The target is a carboxypeptidase regulatory-like domain-containing protein from Planctomycetaceae.

Target sequence: MNVGVCCLFLLGCGTDSTGPERFVLSGQVLHNGQPVPAGQVILMPDTAKGNQGPGAVGTIENGRWHTDPNKGPVSGPHIAMLNGYASTEATVPGGDPPMLFTEFKTEVDVTADASDVDFDVNVKGK

Starting nanobody, numbered sequentially rather than by an antibody scheme: QVQLQESGGGLVQPGGSLRLSCAASGFSIQFYNMSWVRQAPEKGLEWVSTIDPLDGSTYYKDSVKGRFTVSRDNAKNTLYLQMNSLKPEDAAQYYCARPRYGDIPTRDPELLLRGQGTQVTVSS

Predicted complex (target, then binder):
Amino acid sequence: MNVGVCCLFLLGCGTDSTGPERFVLSGQVLHNGQPVPAGQVILMPDTAKGNQGPGAVGTIENGRWHTDPNKGPVSGPHIAMLNGYASTEATVPGGDPPMLFTEFKTEVDVTADASDVDFDVNVKGK
Amino acid sequence: QVQLQESGGGLVQPGGSLRLSCAASGFSIQFYNMSWVRQAPEKGLEWVSTIDPLDGSTYYKDSVKGRFTVSRDNAKNTLYLQMNSLKPEDAAQYYCARPRYGDIPTRDPELLLRGQGTQVTVSS
């Protein structure tokens, strides 16, 4: 009973998305030369450069990040925002995990799927 | 440090309107799922509304849909809740909220970081 109800369409196992193409990105994430244990990458289309569309999110784990399923970016220039954490566990209930850095921003131009979209965050830790 | 400061609450008659504001500091709201939650006397926290930063979609608790509108001004780092056609059951302390693990969407009020709130009172 785990897949219970099929969708209302007659038969369909493919995607029914009609939106713009989304890309799959991944890469290394370092903070002052050290792999970032946990965190997030947010990609927002850079409207100052004429891009538009939905943003994208990816997860940082063990020094690498990967776009989340079905949440990859559209094409074109983006602003990437990264938050990095020393672990996945918060030090206080309801708080964030211990932060290494927050809101590090850089530019990313999305043209294709890529596994070498690396970030080297060289900022004073928090 | 992350701070959220709500304002705009007050006393209104049934059917009236209020606009709540939430000034955020220590982070940029444009990257987070921002929510409104509320707590009536002797009740638990209740999710009200969320705006998704990635595509701008808005989501509402069924009982407020069509009456409340969540919005934001990213340049002012401020979240808003326009409340129309207010009812006595809407009376509560209203809180602006952000996910505590960055941009992880959740409707569970216990997993959100909240401000101190602003009181909405609806008198008959």

All structures here are computed models, and every effect on binding is an estimate drawn from them, untested in the laboratory.

Problem: What happens when the starting nanobody takes the swap P53W, in its CDR2 loop?

Solution: Predicted binding is far weaker. Pro53 only grazes the target's Met44, and with tryptophan there the nanobody cannot be placed reliably on the target. The large ring may not fit, or the loop may depend on proline's rigid backbone. The start remains the running best.

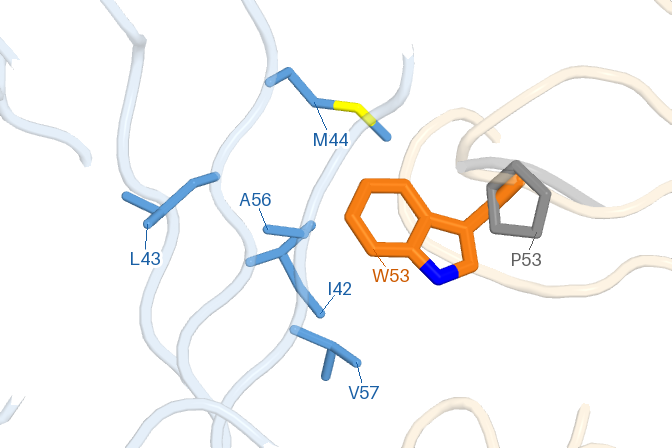
P53W, with the old side chain in gray, the new one in orange, and target residues including Ile42, Met44 and Val57 in blue. Each close-up shows one of several predicted models, with close polar atoms joined by dashes; the text counts only contacts that most of the models share.

Problem: How does the design fare with G102E, in CDR3?

Solution: It ranks far lower, so glycine stays. Gly102 lightly touches the target's Gln40, Tyr85 and Asp96, while the mutant has no convincing binding mode. One plausible cause is repulsion between the new carboxylate and Asp96.

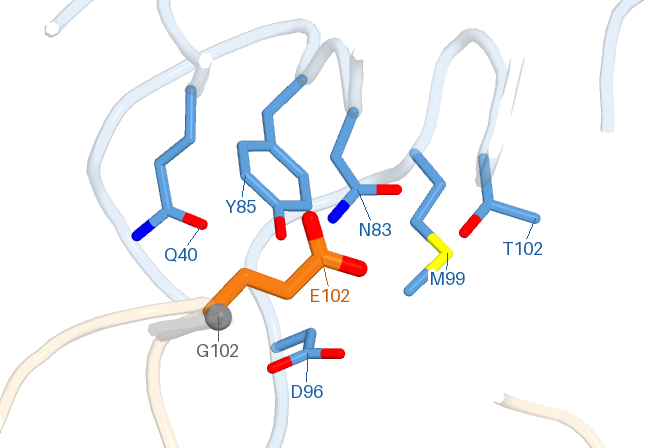
G102E beside target residues Gln40, Tyr85 and Asp96.

Problem: Y32H puts one aromatic ring in place of another in CDR1. What follows?

Solution: This mutant is expected to be a much weaker binder and is dropped. Tyr32 hydrogen-bonds to the target's Asn83, whereas histidine yields no dependable complex. Histidine can form hydrogen bonds too, but it is shorter and may not reach as far as the tyrosine hydroxyl.

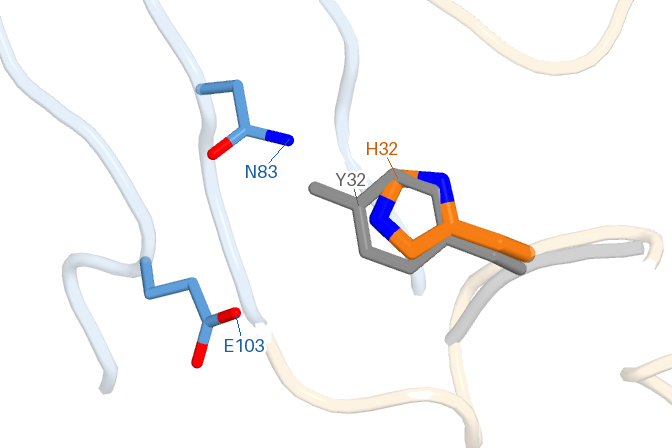
Y32H with the target's Asn83 and Glu103.

Problem: What does I104W do in CDR3?

Solution: Predicted binding is far stronger, and the mutant becomes the running best. Ile104 only brushes the target's Gln40, but Trp104 rests against the target's Ile42 and Val57. The broad indole ring probably covers these hydrophobic strand residues in a way isoleucine cannot.

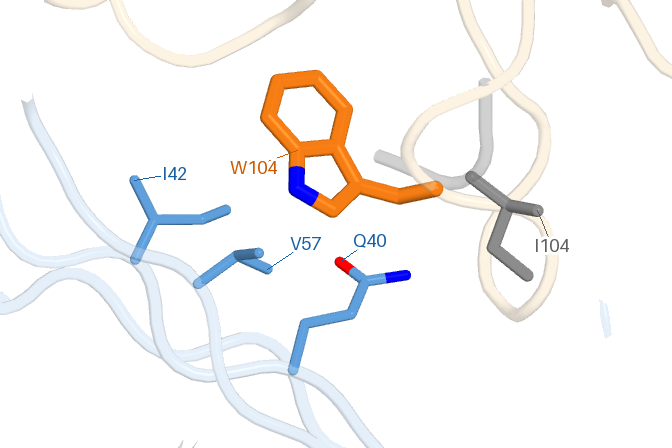
I104W near target residues Gln40, Ile42 and Val57.

Problem: With Trp104 in place, how does the CDR3 swap G102L compare?

Solution: It ranks about the same and is not adopted. In the running best, Gly102 makes a backbone hydrogen bond to the target's Tyr85. Leucine instead lies against the target's Tyr85, Thr88, Ala90 and Pro97, and the binder's Tyr101 picks up a backbone hydrogen bond to Tyr85. The contacts do not explain why the extra packing brings no gain.

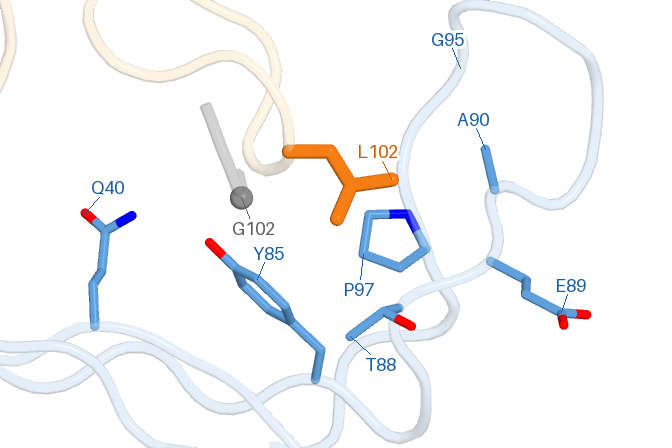
G102L among the target's Tyr85, Thr88, Ala90 and Pro97.

Problem: What is the effect of Y101F, which removes a hydroxyl from CDR3?

Solution: Predicted binding is essentially unchanged, and the running best keeps tyrosine. Tyr101 contacts the target's Asn83, Tyr85, Asp96, Pro97, Met99 and Thr102, with a backbone hydrogen bond to Asp96. Phenylalanine retains that bond and the packing against Asp96 and Met99, though the binder's Arg100 loses a hydrogen bond to the backbone of target Gly94. The hydroxyl appears dispensable.

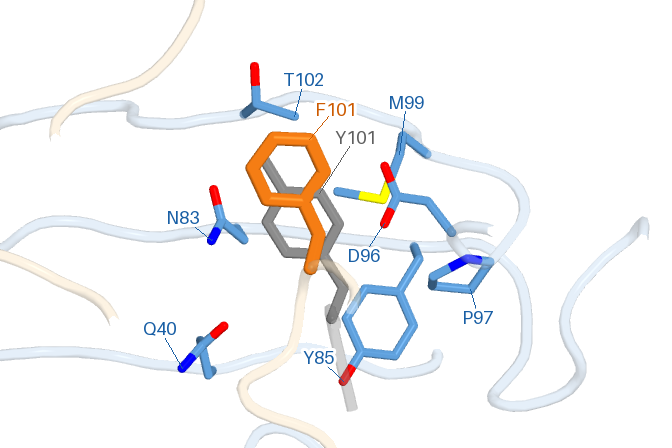
Y101F with target residues Asn83, Tyr85, Asp96 and Met99.

Problem: L54I exchanges a CDR2 leucine for its isomer. Where does the mutant rank?

Solution: Far lower, so leucine stays. Leu54 sits against the target's Met44, Gly55 and Ala56, and the mutant finds no trustworthy placement. Isoleucine branches closer to the backbone, which may keep the loop from settling against those small target residues.

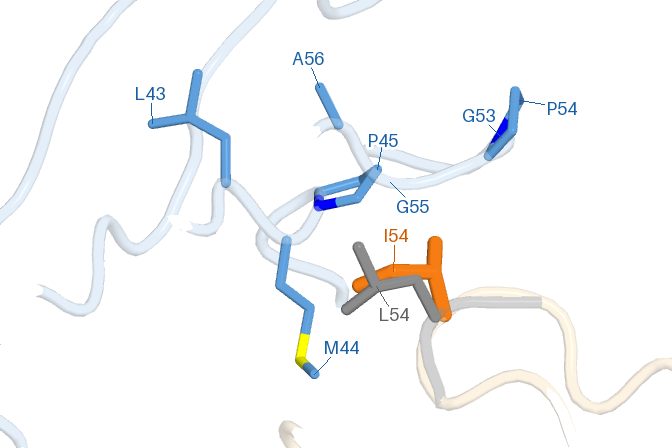
L54I beside the target's Met44, Gly55 and Ala56.

Problem: What is the effect of F31Y, which adds a hydroxyl to CDR1?

Solution: The mutant is expected to be a stronger binder, and Tyr31 joins Trp104 in the running best. Phe31 leans on the target's Met44, Met81 and Lys105. Tyrosine keeps these and also reaches the target's Ile42 and Glu103, while the binder's Trp104 loses its contact with Ile42. A ring with a polar tip may suit this hydrophobic patch bordered by charged residues.

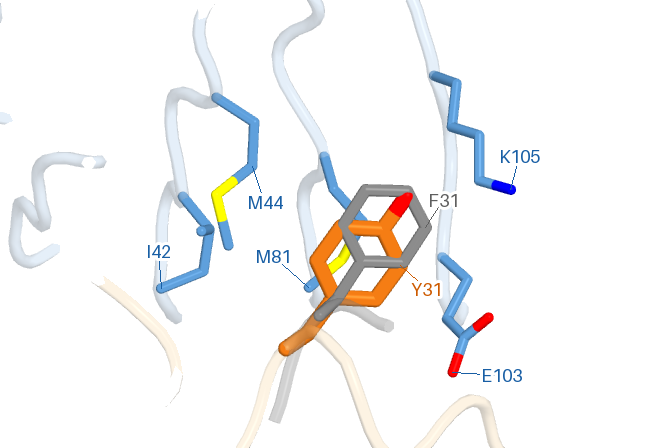
F31Y with target residues Ile42, Met44, Met81, Glu103 and Lys105.

Problem: How does the same position respond to Y31V?

Solution: Predicted binding is much weaker, and tyrosine is retained. Its ring spans the target's Ile42, Met44, Met81, Glu103 and Lys105, whereas valine leaves the binding mode uncertain. Although hydrophobic, valine is probably too short to cover this surface.

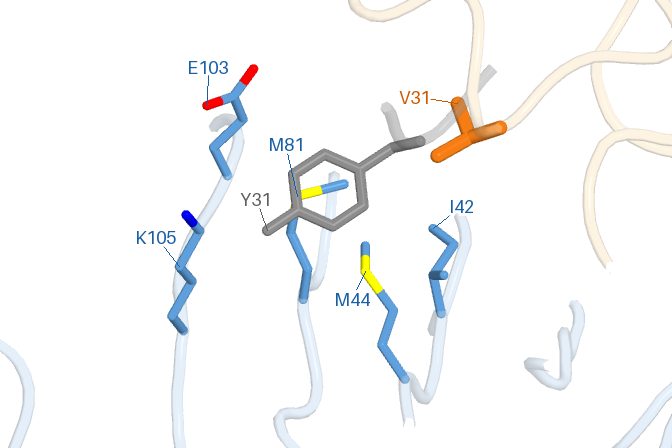
Y31V near the target's Ile42, Met44 and Met81.

Problem: What comes of F27K, earlier in CDR1?

Solution: The mutant ranks far lower and is set aside. Phe27 makes only glancing contact with the target's Glu103, yet with lysine no reliable complex emerges. So slight a contact does not explain the loss; the phenylalanine may instead support the shape of CDR1.

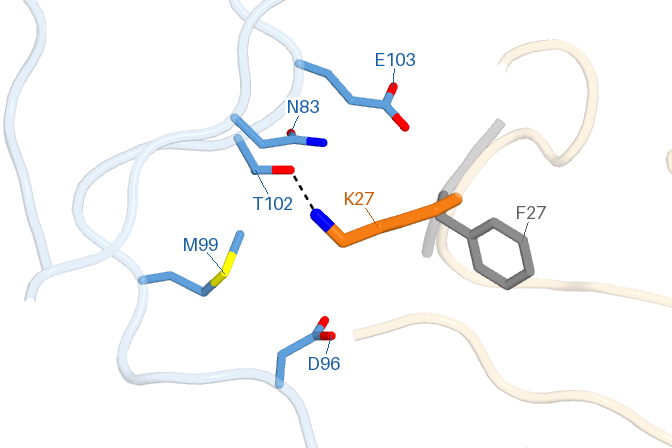
F27K with target residues Met99, Thr102 and Glu103.

Problem: And S28K, at the next position in CDR1?

Solution: A much weaker binder is expected, so Ser28 stays. Serine holds the target's Glu103 through both backbone and side-chain hydrogen bonds, and the mutant cannot be positioned with confidence. Lysine could in principle pair with glutamate, but its length probably disrupts the close fit that serine allows.

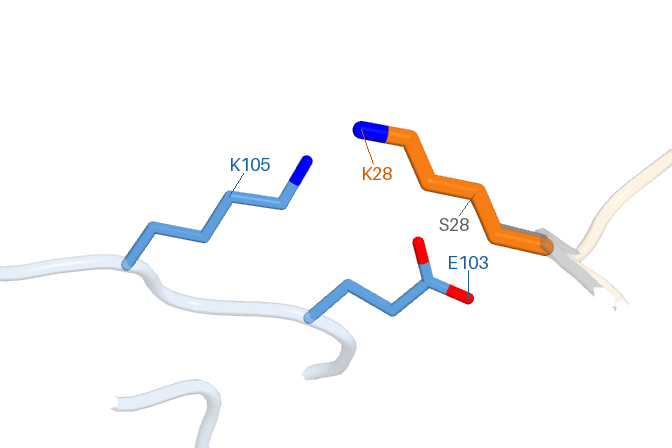
S28K beside the target's Glu103 and Lys105.

Problem: How does the running best fare with G102T, in CDR3?

Solution: It ranks higher, and the swap is carried forward with Tyr31 and Trp104. Gly102 now only skims the target's Tyr85, whereas threonine nestles against the target's Tyr85, Thr88 and Pro97. The binder's Tyr101 also gains contact with target Asn83. Leucine reaches the same patch without benefit in an earlier design, so threonine's compact, branched shape may matter, perhaps by steadying the loop.

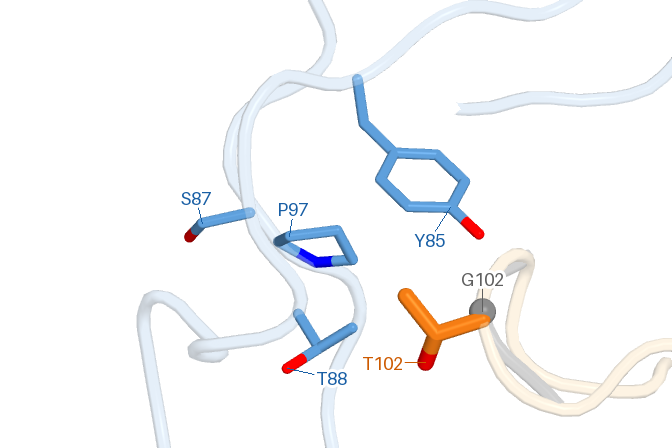
G102T among target residues Tyr85, Ser87, Thr88 and Pro97.

Problem: What does Y31E do in CDR1?

Solution: Predicted binding is far weaker, and the running best stands. Tyr31 covers the target's Ile42, Met44, Met81 and Lys105, while glutamate gives no credible arrangement of the two proteins. Any attraction to Lys105 is probably outweighed by losing the ring and placing a charge on a hydrophobic patch.

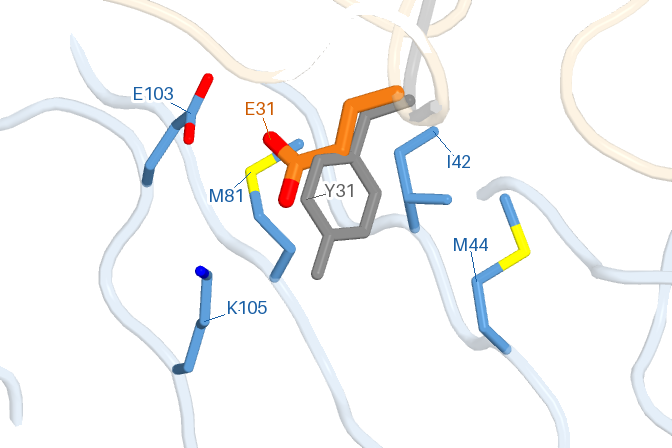
Y31E with the target's Ile42, Met44, Met81 and Lys105.

Problem: Where does the CDR3 swap Y101Q rank?

Solution: It ranks far lower and is not kept. Tyr101 makes backbone hydrogen bonds to the target's Gln40 and Asp96 and presses against its Asn83, Asp96, Met99 and Thr102. Glutamine trades these for hydrogen bonds to target Asn83 and Tyr85, plus packing against Tyr85, and the binder's Tyr32 loses its hydrogen bond to target Glu103. Since phenylalanine is tolerated, the aromatic ring seems to be what counts.

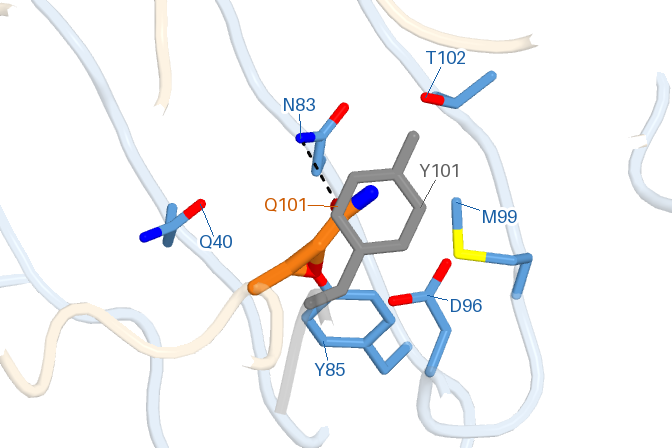
Y101Q near target residues Asn83, Tyr85, Asp96 and Met99.

Problem: What happens with Y32R, in CDR1?

Solution: The mutant is expected to bind much more weakly, so Tyr32 remains. Tyrosine here hydrogen-bonds to the target's Asn83 and Glu103, and arginine produces no well-defined complex despite a charge complementary to Glu103. Taken with the histidine result, this suggests a need for tyrosine's particular shape and reach.

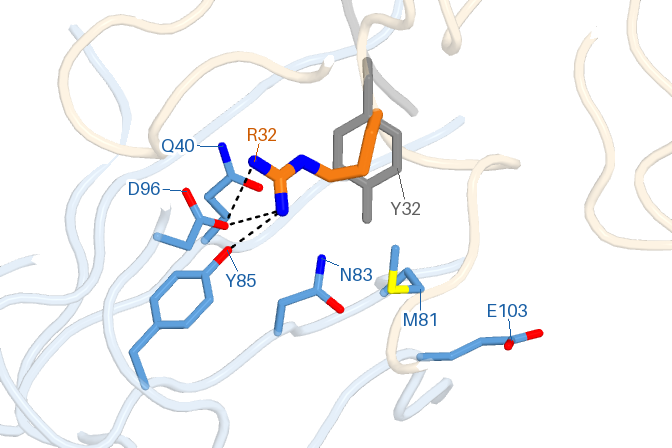
Y32R with the target's Asn83, Asp96 and Glu103.

Problem: How does Y31F compare, now that the binder carries Thr102?

Solution: Predicted binding is weaker, and tyrosine stays. Both rings contact the target's Ile42, Met44, Met81 and Lys105, so the contacts do not account for the difference. The result does agree with F31Y: in both settings, the predictions prefer the hydroxyl.

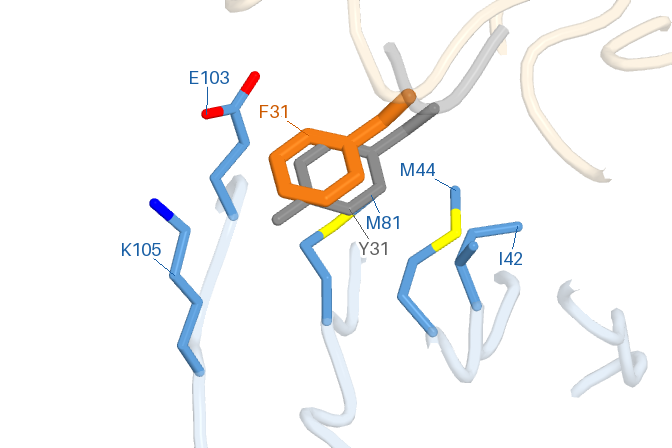
Y31F beside target residues Ile42, Met44, Met81 and Lys105.

Problem: What follows from P53I, in CDR2?

Solution: This mutant ranks far lower, leaving proline in place. Pro53 just touches the target's Met44, and isoleucine makes similarly faint contact with Met44 and Ile42. Meanwhile, the binder's Tyr31 loses its packing against target Ile42, and its Leu54 no longer rests on target Val57. As tryptophan also ranks far lower here, proline probably serves to position its neighbors.

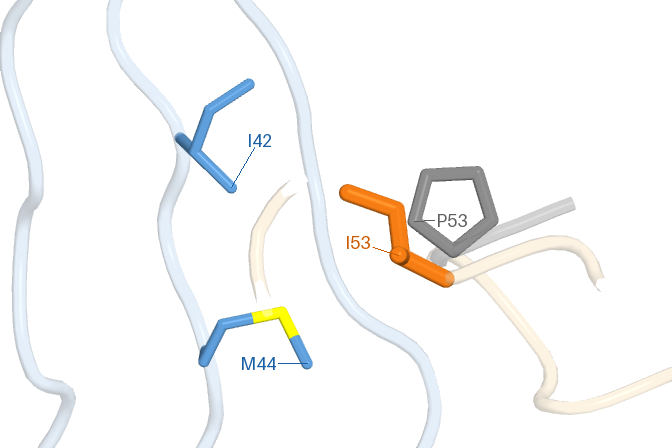
P53I with the target's Ile42 and Met44.

The best design overall carries F31Y, G102T and I104W. It ranks far higher than the start, and its interface is modeled with confidence.

Final sequence: QVQLQESGGGLVQPGGSLRLSCAASGFSIQYYNMSWVRQAPEKGLEWVSTIDPLDGSTYYKDSVKGRFTVSRDNAKNTLYLQMNSLKPEDAAQYYCARPRYTDWPTRDPELLLRGQGTQVTVSS

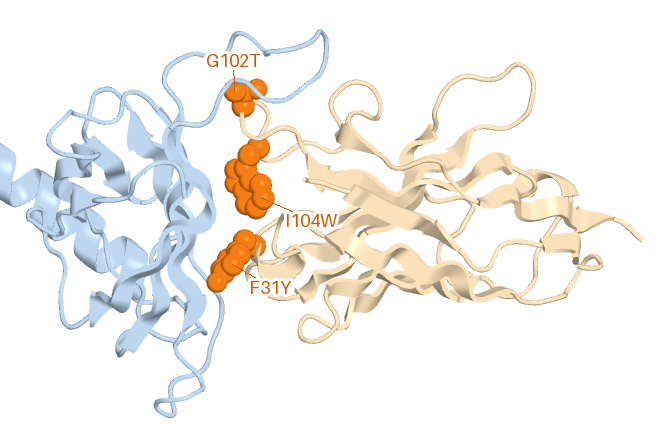
The whole final complex, with the target in pale blue, the binder in pale orange and the side chains that differ from the start as orange spheres.

Against this target, the predictions favor aromatic rings over the hydrophobic face of its strands: tyrosine at binder position 31, on the target's Ile42, Met44, Met81 and Lys105, and tryptophan at 104, which in the final model lies on Gln40 and Ile42. They also favor keeping the binder's Ser28 for hydrogen bonds to target Glu103, and Tyr32 for those to Asn83 and Glu103. In CDR2, the preferred pair is Pro53 and Leu54, the leucine lying along target Gly55 to Val57 with a backbone hydrogen bond to Gly55.

Toward the target's Tyr85 and the loop that follows it, the models prefer an aromatic ring at binder position 101, with or without a hydroxyl, and a compact threonine at 102. The binder's Arg98 forms a salt bridge with target Asp96, and Arg100 and Leu113 also touch that loop, though no mutant tests them. The swaps to avoid, by these predictions, are those that remove the rings at 27, 31, 32 or 101, put histidine at 32, replace Pro53 or Leu54 with isoleucine, or put tryptophan at 53. Every charged replacement tried ranks far lower, even where the target offers an opposite charge nearby.